# Side-chain replacements in an antibody Fv against a DUF6894 protein

The starting design is an antibody Fv modelled against a bacterial DUF6894 domain-containing protein. Binding has not been measured; all structures and effects here come from structure prediction.

Target: MPIFFIHSRRGGEIVRDVEGQELPGLEAAQAAATATVRELLADEIKHAKGPTLEAMIIADENGKELMTVRAKDILPEPLK

Starting design: VH: DVQLKQSGPGLVQPSQSLSITCTVSGFSLTTYSVHWVRQSPGKGLEWLGVIRGSGRTKYNAAFISRLTISKDNSKSQVFFKMNSLQANDTGIYYCGRRDAIYPFDYWGQGTSVTVSS VL: DIQMTQTTSSLSASLGDRVTISCRASQDIDKYVNWYQQKPDGTVKLLIYYNSILLSGVPSRFSGSGSGTDYSLTISNLEQEDIATYFCQQFDSLPLTFGGGTKLEIK

A model of the two together, with the target as the first chain:
């Protein structure tokens, strides 16, 4: 299975995923990142601490950026 | 809810093997990795190794000769086996889940292991 | 391997105090540090991610700071439930490594 690295962006700063995850493909990596964004955004609405999550960046093992999951694109229509 | 529940023997004789089962719920072992960490009086917290969703493992070099981590995805169980235990292997052994961002966001309750003569 | 050192293994303080727990990495880890709380019953939870990000449900009296090789966890206005052992952990490179822990007790 390919390895994907799911980095996060907060306050313009990127936090590297040093371990990576073995996932069957990019669609699975996107689903994992999307689920995590939803969970973190719900928590940040409740607690509002520190710089908010802006995006997750999915990269391959060579560091090539394959997809960006932006937090604003995950919010439900009434909250966008 | 995400839970990791640990079982296994608490008392082990020197040179024997330690076996711990980590039974997980609320997440799939095919998606998330499970890590093992121990706490000992002499060394504090030590990372021992990981089993990934694919079943691939990586071990701390200090333990690679005597540590095996395996799993059964259908039973939601991760198995930890360490051979040739000695007194300095006494400690508390934890399994923990990693999600996409937060390492060890959920921990098992710990398995207290005593290696006695 | 990156070594994480918590020089103070035990620390006593009074309720309401400000407590600072230090952690030093053997090389620059660029804020790739987490902080964990281990309660007396052995339960462990992640408090702070990436130097300064508080996890959900963590009281605002906890904060993390530092850069380069030197990092700290601060607890302002110490409360009874803060009795625990605190560990730093680097995630700049594998293998993941932890500090030796600092046990916090109330006088």
């Amino acid at each position: 299975m390919p390895i994907f690295f799911i980095h996060s962006r907060r306050g313009g700063e990127i936090v590297r995923d040093v371990e990576g995850q073995e996932l069957p493909g990019l669609e699975a990596a996107q689903a994992a990142a999307t689920a995590t964004v939803r969970e973190l955004l719900a928590d940040e609405i409740k607690h509002a601490k520190g710089p908010t999550l802006e995006a997750m960046i999915i990269a391959d093992e060579n560091g090539k950026e394959l997809m960006t999951v932006r937090a604003k694109d995950i919010l439900p229509e009434p909250l966008k | 809810d995400v839970q990791l529940k640990q079982s296994g023997p608490g008392l082990v004789q020197p040179s024997q093997s330690l076996s711990i089962t980590c039974t997980v719920s609320g997440f799939s072992l095919t998606t998330y990795s499970v890590h093992w960490v121990r706490q000992s009086p002499g060394k504090g917290l030590e990372w021992l190794g990981v089993i990934r969703g694919s079943g691939r493992t990586k071990y701390n070099a200090a333990f690679i000769s005597r540590l095996t981590i395996s799993k059964d995805n259908s039973k939601s169980q991760v198995f930890f086996k360490m051979n040739s235990l000695q007194a300095n292997d006494t400690g508390i052994y934890y399994c923990g889940r990693r999600d996409a961002i937060y390492p060890f966001d959920y921990w098992g309750q710990g398995t207290s292991v005593t290696v006695s003569s | 391997d990156i070594q994480m050192t918590q020089t103070t293994s035990s620390l006593s303080a009074s309720l309401g105090d400000r407590v600072t727990i230090s952690c030093r990495a053997s090389q620059d880890i660029d804020k790739y540090v987490n902080w964990y709380q281990q309660k007396p019953d052995g339960t462990v939870k992640l408090l702070i991610y990436y130097n300064s990000i508080l996890l959900s449900g963590v009281p605002s009296r906890f904060s993390g700071s530092g850069s380069g090789t030197d990092y700290s966890l601060t607890i302002s206005n110490l409360e009874q439930e803060d009795i625990a052992t605190y560990f730093c952990q680097q995630f700049d490179s594998l293998p993941l490594t932890f500090g030796g822990g600092t046990k916090l007790e109330i006088k």

Numbering is sequential along each chain. Binder residues are labelled VH or VL, and unlabelled residues belong to the target.

VH faces an acidic target loop, where VH Arg98 forms salt bridges with Asp17 and Glu19, and VH Arg52 and VH Arg56 with Glu22. VH Ile101 and VH Tyr102 rest against Thr36 and Leu40 on a target helix. VL surrounds Val15 with aromatic side chains and also reaches Glu13, Arg16 and Asp43. Each round modifies the parent, the best design so far, and is compared with it.

## Round 1: VH Asp99His and VL Asp92Glu

Given VH Asp99His and VL Asp92Glu, the binder is predicted to bind better. VH Asp99 only grazes Gln21, whereas the histidine lies against Leu40, and VH Arg97 gains a salt bridge with Glu39. VL Glu92 preserves the salt bridge to Arg16. Removing a carboxylate near an acidic surface plausibly helps, although neither replacement is tested alone. This variant becomes the parent.

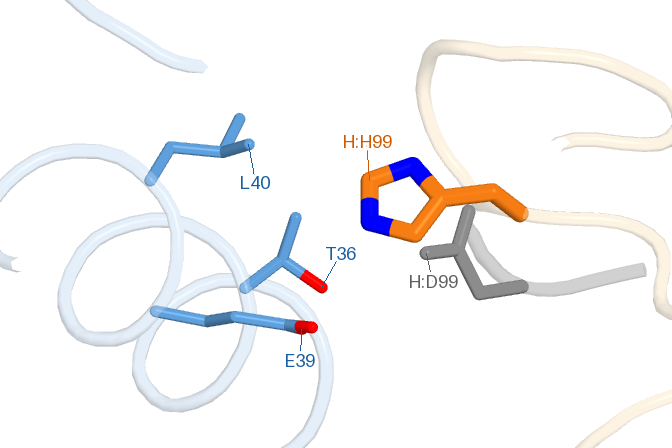
VH Asp99His with target Thr36, Glu39 and Leu40, showing the old side chain in gray, the new one in orange and target residues in blue. Throughout, dashed lines are the polar contacts of just the one model drawn; a bond that most other predictions lack is treated as absent in the text.

## Round 2: VH Arg98Tyr and VH His99Ile

Predicted affinity with VH Arg98Tyr and VH His99Ile is about level with the parent's. The tyrosine gives up the salt bridges to Asp17 and Glu19 but hydrogen-bonds to the first and still lies against the second. The isoleucine keeps Leu40 and adds Thr36. These contacts may offset the lost charge pairing. The parent stays.

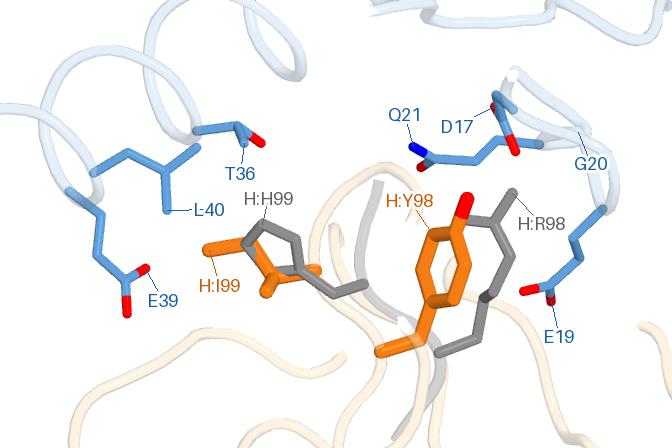
VH Arg98Tyr and VH His99Ile with target Asp17, Glu19, Thr36 and Leu40.

## Round 3: VH Arg56Asp and VL Leu96Val

VH Arg56Asp with VL Leu96Val is predicted to be roughly affinity-neutral and is not retained. The aspartate turns a salt bridge with Glu22 into a close approach of like charges, while neither VL side chain contacts the target consistently. A new hydrogen bond from VH Tyr32 to Glu39 may compensate, or the original bridge may contribute little.

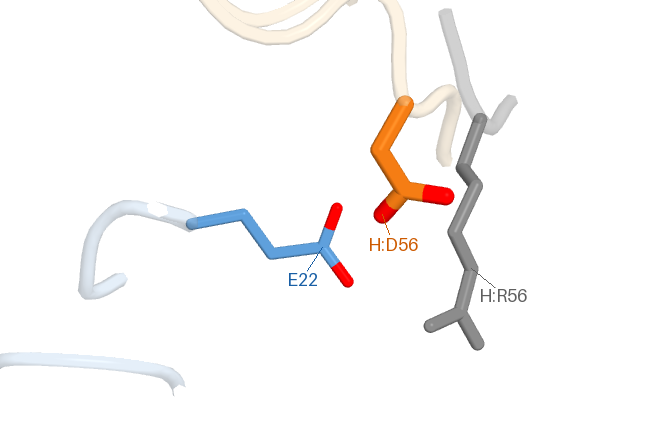
VH Arg56Asp with target Glu22.

## Round 4: VH Tyr106Arg and VL Tyr32Lys

With VH Tyr106Arg and VL Tyr32Lys, predicted binding worsens, and the parent stays. The variant has no reliable placement on the target. In the parent, VH Tyr106 only brushes Glu39, but VL Tyr32 lies against Arg16 and hydrogen-bonds to its side chain and backbone. Exchanging that ring for a positive charge beside an arginine is the likelier cause, though it is not isolated.

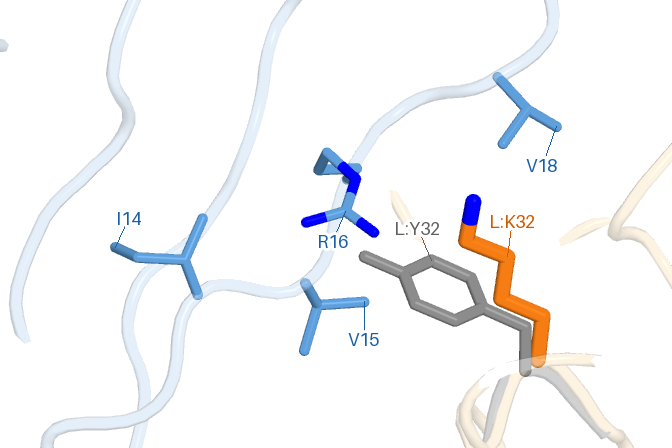
VL Tyr32Lys with target Val15 and Arg16.

## Round 5: VL Tyr50Leu

The VL Tyr50Leu variant is expected to bind more weakly than the parent and is dropped. The tyrosine covers Val15, and with leucine the model cannot settle on a binding arrangement. This lone replacement suggests that hydrophobicity is not enough here: the broad ring, its hydroxyl or both seem to matter.

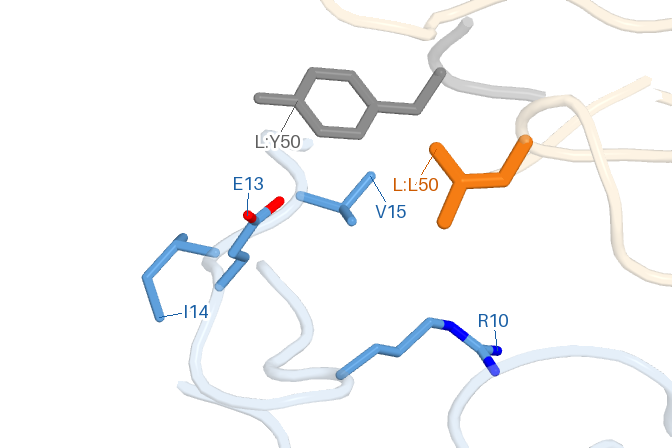
VL Tyr50Leu with target Arg10, Glu13 and Val15.

## Round 6: VH Tyr102Arg

The computed affinity of the VH Tyr102Arg variant appears about the same as the parent's. The arginine trades the tyrosine's contact with Leu40 for a salt bridge to Asp43. Meanwhile, VH Asp105 comes close to the like-charged Glu39, and VH Ile101 loses Met56. Gains and losses may cancel, and the parent is unchanged.

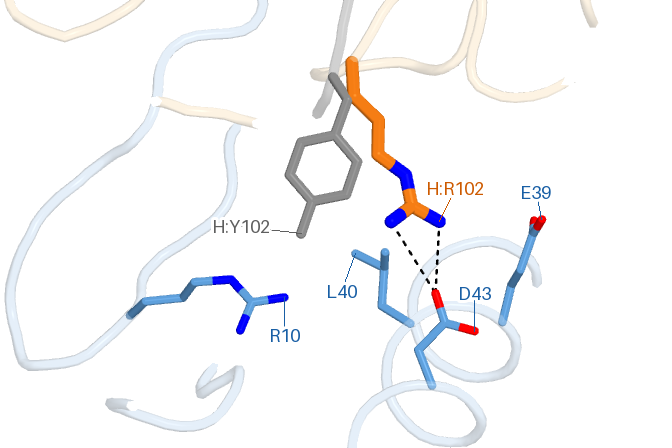
VH Tyr102Arg with target Glu39, Leu40 and Asp43.

## Round 7: VH Ile101Leu and VL Glu92Lys

If the binder carries VH Ile101Leu and VL Glu92Lys, the model predicts much the same binding. The leucine keeps Leu40 and Met56 but loses Ser8 and Leu53. The lysine abandons the salt bridge with Arg16 and only skims Val18, suggesting that this bridge is dispensable. Neither replacement is kept.

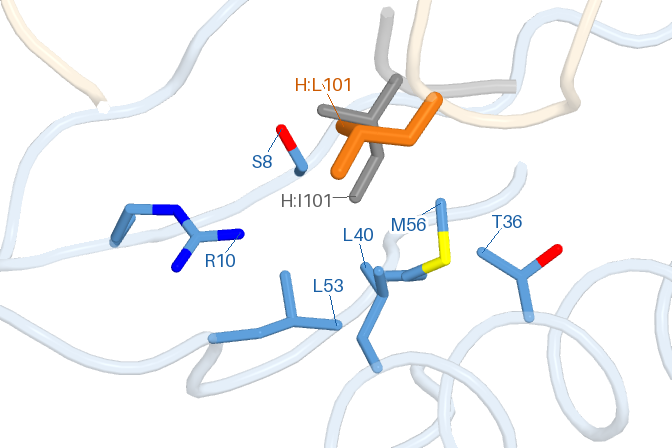
VH Ile101Leu with target Ser8, Leu40, Leu53 and Met56.

## Round 8: VH Arg52Ser and VL Ile53Tyr

For VH Arg52Ser with VL Ile53Tyr, predicted affinity shows no real departure from the parent, which stays. The short serine loses the arginine's contact with Glu22. The tyrosine still lies against Arg10, adds a hydrogen bond to its backbone and reaches Pro51. A gain on VL may balance a loss on VH.

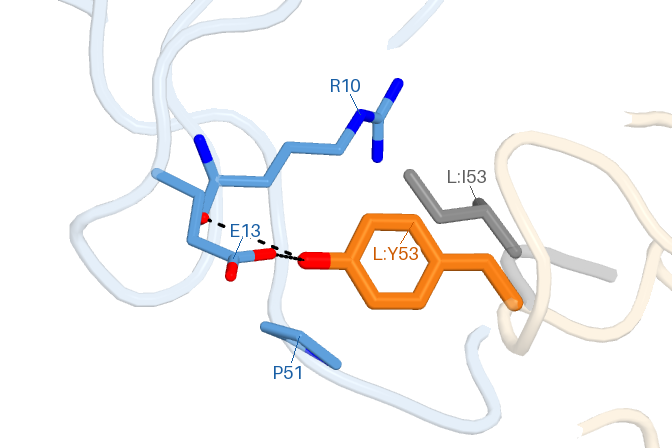
VL Ile53Tyr with target Arg10, Glu13 and Pro51.

## Round 9: VH His99Gln and VL Lys31Tyr

The combination of VH His99Gln and VL Lys31Tyr is predicted to reduce affinity and is discarded. It removes the histidine ring from Leu40 and the lysine that pairs with Glu13, and the resulting orientation is uncertain. Glutamine may suit the leucine less well than histidine or isoleucine, but the lost salt bridge could equally be responsible.

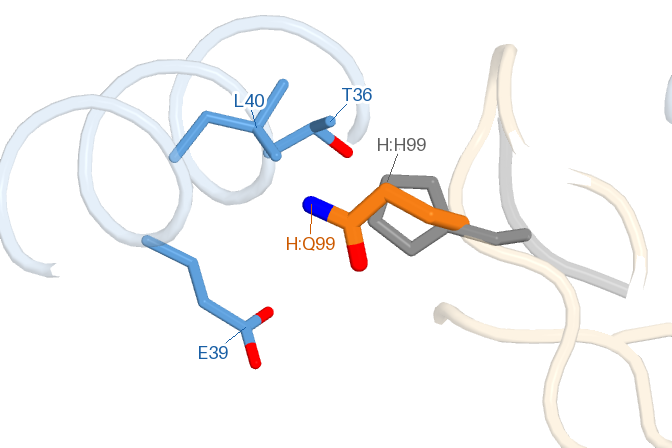
VH His99Gln with target Thr36, Glu39 and Leu40.

## Round 10: VH Ile101Ser

With VH Ile101Ser, predicted binding holds about steady. The isoleucine sits among Ser8, Leu40, Leu53 and Met56. The serine instead lies against His7 and Val15 to Asp17, hydrogen-bonding to Ser8 and the Val15 backbone. Elsewhere, the salt bridge from VH Arg98 to Asp17 is lost. Polar contacts can apparently stand in for hydrophobic ones here. The parent stays.

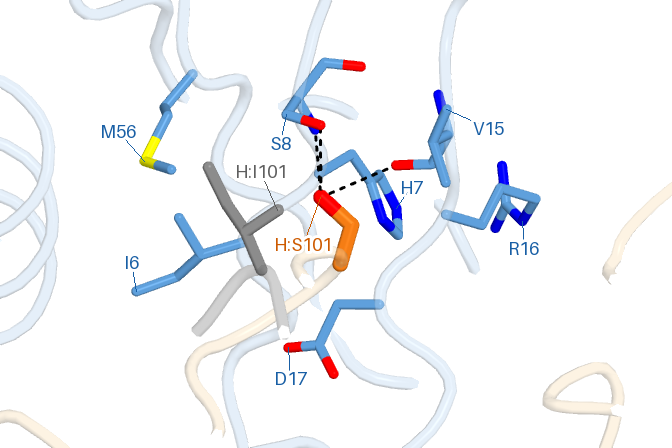
VH Ile101Ser with target His7, Ser8, Val15, Arg16 and Asp17.

## Round 11: VL Ser56Leu and VL Phe91Leu

The variant carrying VL Ser56Leu and VL Phe91Leu is modelled as binding more weakly and is set aside. No dependable docked structure emerges. Leucine cannot make the serine's side-chain hydrogen bonds to Asp43 and His47, and it offers Val15 less surface than phenylalanine does. Either loss could explain the decline.

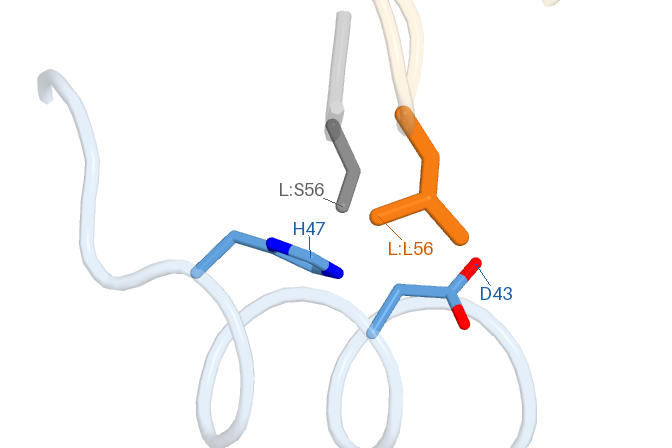
VL Ser56Leu with target Asp43 and His47.

## Round 12: VH Tyr102Lys and VL Leu96His

VH Tyr102Lys with VL Leu96His appears to leave computed affinity unchanged, so the parent stays. The lysine keeps the tyrosine's Leu40 contact and adds a salt bridge to Glu39. The histidine makes only glancing contact with Val18 and Glu19, where leucine has no consistent partner. VH His99 loses Leu40, which may offset the new bridge.

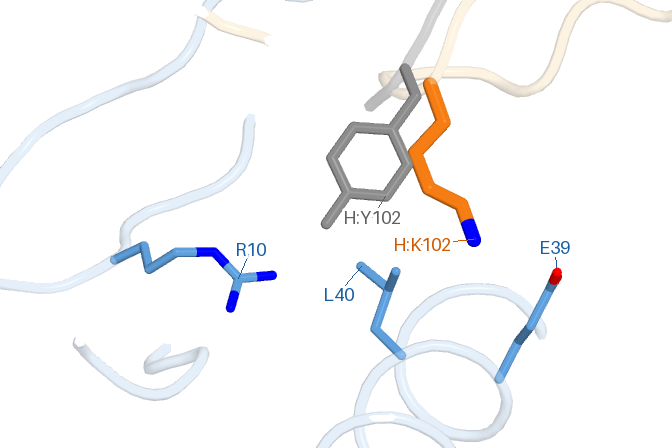
VH Tyr102Lys with target Glu39 and Leu40.

## Round 13: VH Ser54Thr and VL Leu94Tyr

Given VH Ser54Thr and VL Leu94Tyr, the binder will likely bind no differently, according to the model. Threonine preserves the serine's hydrogen bond to Glu22 and its contact with Met1, adding some packing against Glu22. The tyrosine, like the leucine, hardly reaches Glu19. The interface chemistry changes little, and neither replacement is carried forward.

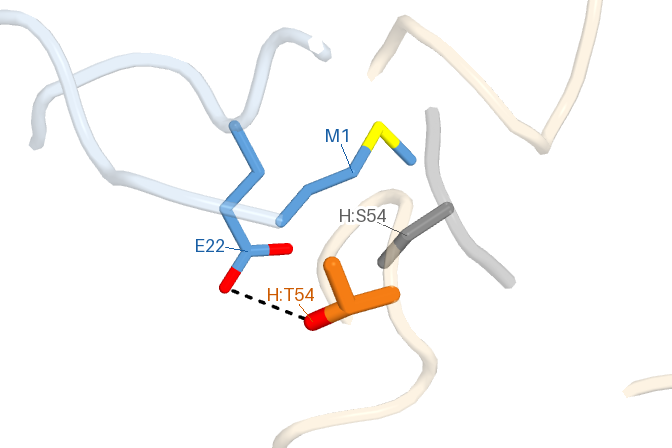
VH Ser54Thr with target Met1 and Glu22.

## Round 14: VH Arg98Gly and VL Tyr49Leu

Predicted affinity with VH Arg98Gly and VL Tyr49Leu falls far below that of the parent, which stays. The model finds no trustworthy placement. Glycine removes the whole side chain that engages Asp17 and Glu19 and may loosen the loop, while leucine replaces a framework ring next to Val15. That ring's Val15 contact also disappears in several neutral rounds, which points toward the glycine without proving it.

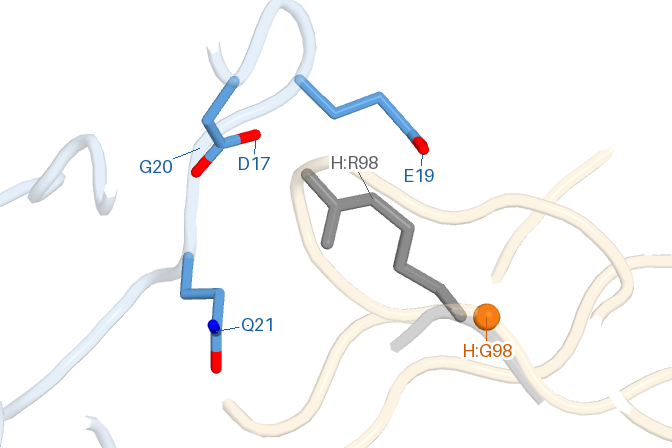
VH Arg98Gly, with the variant overlaid on the parent's pose, beside target Asp17, Glu19, Gly20 and Gln21.

## Round 15: VH Gly53Ser and VH Pro103Tyr

VH Gly53Ser with VH Pro103Tyr is predicted to enhance affinity. Neither original residue has a consistent target contact. The serine now hydrogen-bonds to the Glu22 backbone, and the tyrosine lies against Glu19 and hydrogen-bonds to it. VH His99 also gains a hydrogen bond to Glu39. Adding hydroxyl donors beside the acidic loop plausibly explains the gain, though their shares cannot be separated. This variant becomes the parent.

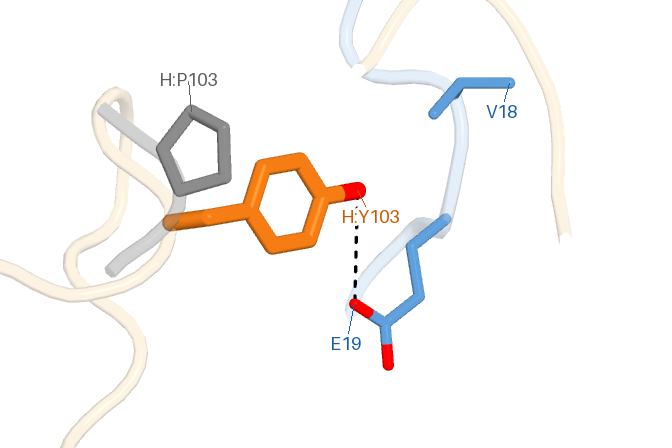
VH Pro103Tyr with target Val18 and Glu19.

## Round 16: VH Tyr102Arg

When VH Tyr102Arg is made on the new parent, predicted binding improves greatly. The arginine keeps the tyrosine's Leu40 contact, forms salt bridges with Glu39 and Asp43, and hydrogen-bonds to the Glu39 backbone. The binder shifts, so that VH His99 hydrogen-bonds to Thr36 while VH Arg98 loses its salt bridge to Glu19.

The same replacement is neutral in round 6, where it engages Asp43 but loses Leu40. VH Ser53, VH Tyr103 or both presumably allow a position in which the arginine can use its aliphatic stem as well as its charge. This variant becomes the parent.

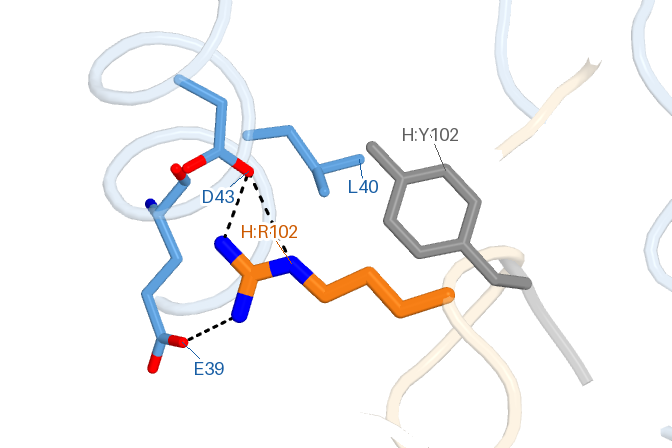
VH Tyr102Arg with target Glu39, Leu40 and Asp43.

## Round 17: VH Asp105Ala and VL Phe91Trp

The variant with VH Asp105Ala and VL Phe91Trp is expected to bind about as strongly as the parent and is not adopted. Alanine removes a like charge near Glu39 but makes no steady contact itself. Tryptophan, like phenylalanine in this parent, only skims the target around Val18. Any relief of repulsion may be offset by VH His99 losing its hydrogen bond to Thr36.

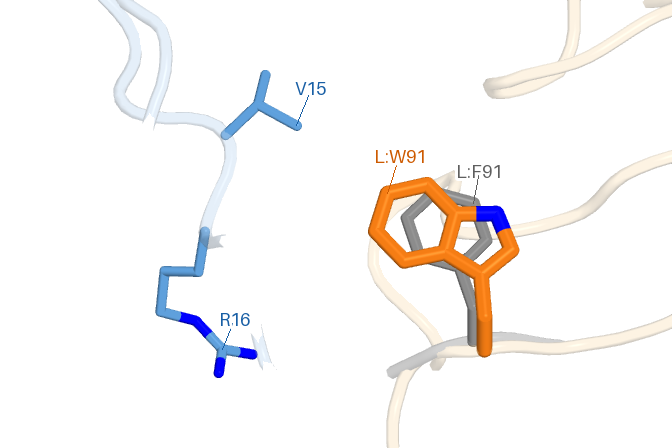
VL Phe91Trp with target Val15 and Arg16.

## Round 18: VH Arg56Tyr and VH Arg98Lys

With VH Arg56Tyr and VH Arg98Lys, computed affinity appears far lower, and the parent stays. The tyrosine touches Glu22 without the former salt bridge. The lysine still lies against Glu19 but loses Asp17 and the hydrogen bond to the Gly20 backbone. VH Ser53 loses its hydrogen bond too, and new salt bridges from VH Arg52 do not make up the difference. Because an earlier parent tolerates VH Arg56Asp, the lysine is the stronger suspect, perhaps because it lacks arginine's broad hydrogen-bonding group.

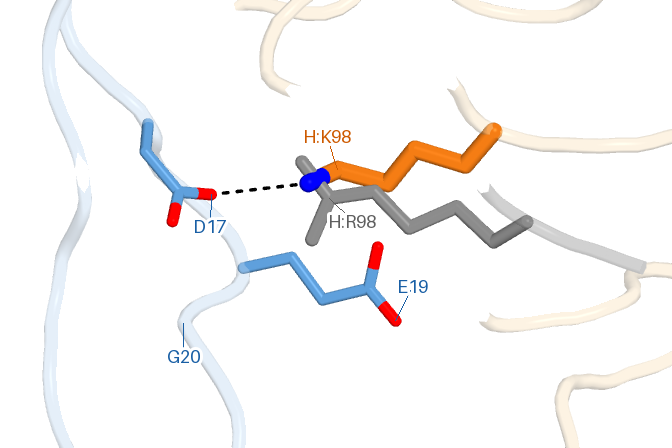
VH Arg98Lys with target Asp17, Glu19 and Gly20.

## Final design

The best design is the round 16 variant, which carries VH Gly53Ser, VH Asp99His, VH Tyr102Arg, VH Pro103Tyr and VL Asp92Glu. It is predicted to bind far better than the starting design, and its interface is modelled with confidence.

Final sequence: VH: DVQLKQSGPGLVQPSQSLSITCTVSGFSLTTYSVHWVRQSPGKGLEWLGVIRSSGRTKYNAAFISRLTISKDNSKSQVFFKMNSLQANDTGIYYCGRRHAIRYFDYWGQGTSVTVSS VL: DIQMTQTTSSLSASLGDRVTISCRASQDIDKYVNWYQQKPDGTVKLLIYYNSILLSGVPSRFSGSGSGTDYSLTISNLEQEDIATYFCQQFESLPLTFGGGTKLEIK

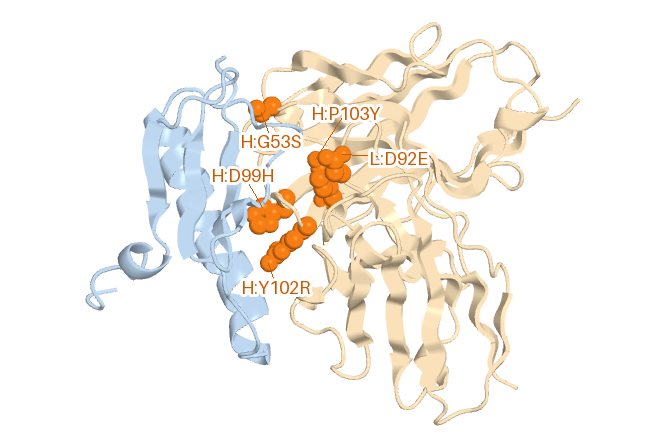
The whole final complex, with the target in pale blue, the binder in pale orange and side chains that differ from the start as orange spheres.

## What the predictions favor

On the target helix, the predictions favor VH Arg102, which spans Glu39, Leu40 and Asp43, with VH His99 alongside. The arginine's benefit appears only alongside VH Ser53 and VH Tyr103, which hydrogen-bond to the acidic loop from Asp17 to Glu22. That loop also suits VH Arg98, although tyrosine is tolerated there in one pairing.

Around Val15 and Arg16, the predictions favor aromatic side chains, most clearly VL Tyr50 and probably VL Tyr32. A small hydroxyl residue at VL position 56 appears to suit Asp43. VH positions 56 and 101 and VL position 92 each accept very different chemistry in at least one variant, and an added salt bridge does not by itself ensure a gain.

The clearest replacement to avoid is VL Tyr50Leu. On evidence from paired replacements only, the predictions also disfavor glycine or lysine at VH position 98, lysine at VL position 32, and leucine in place of the other VL aromatics near Val15.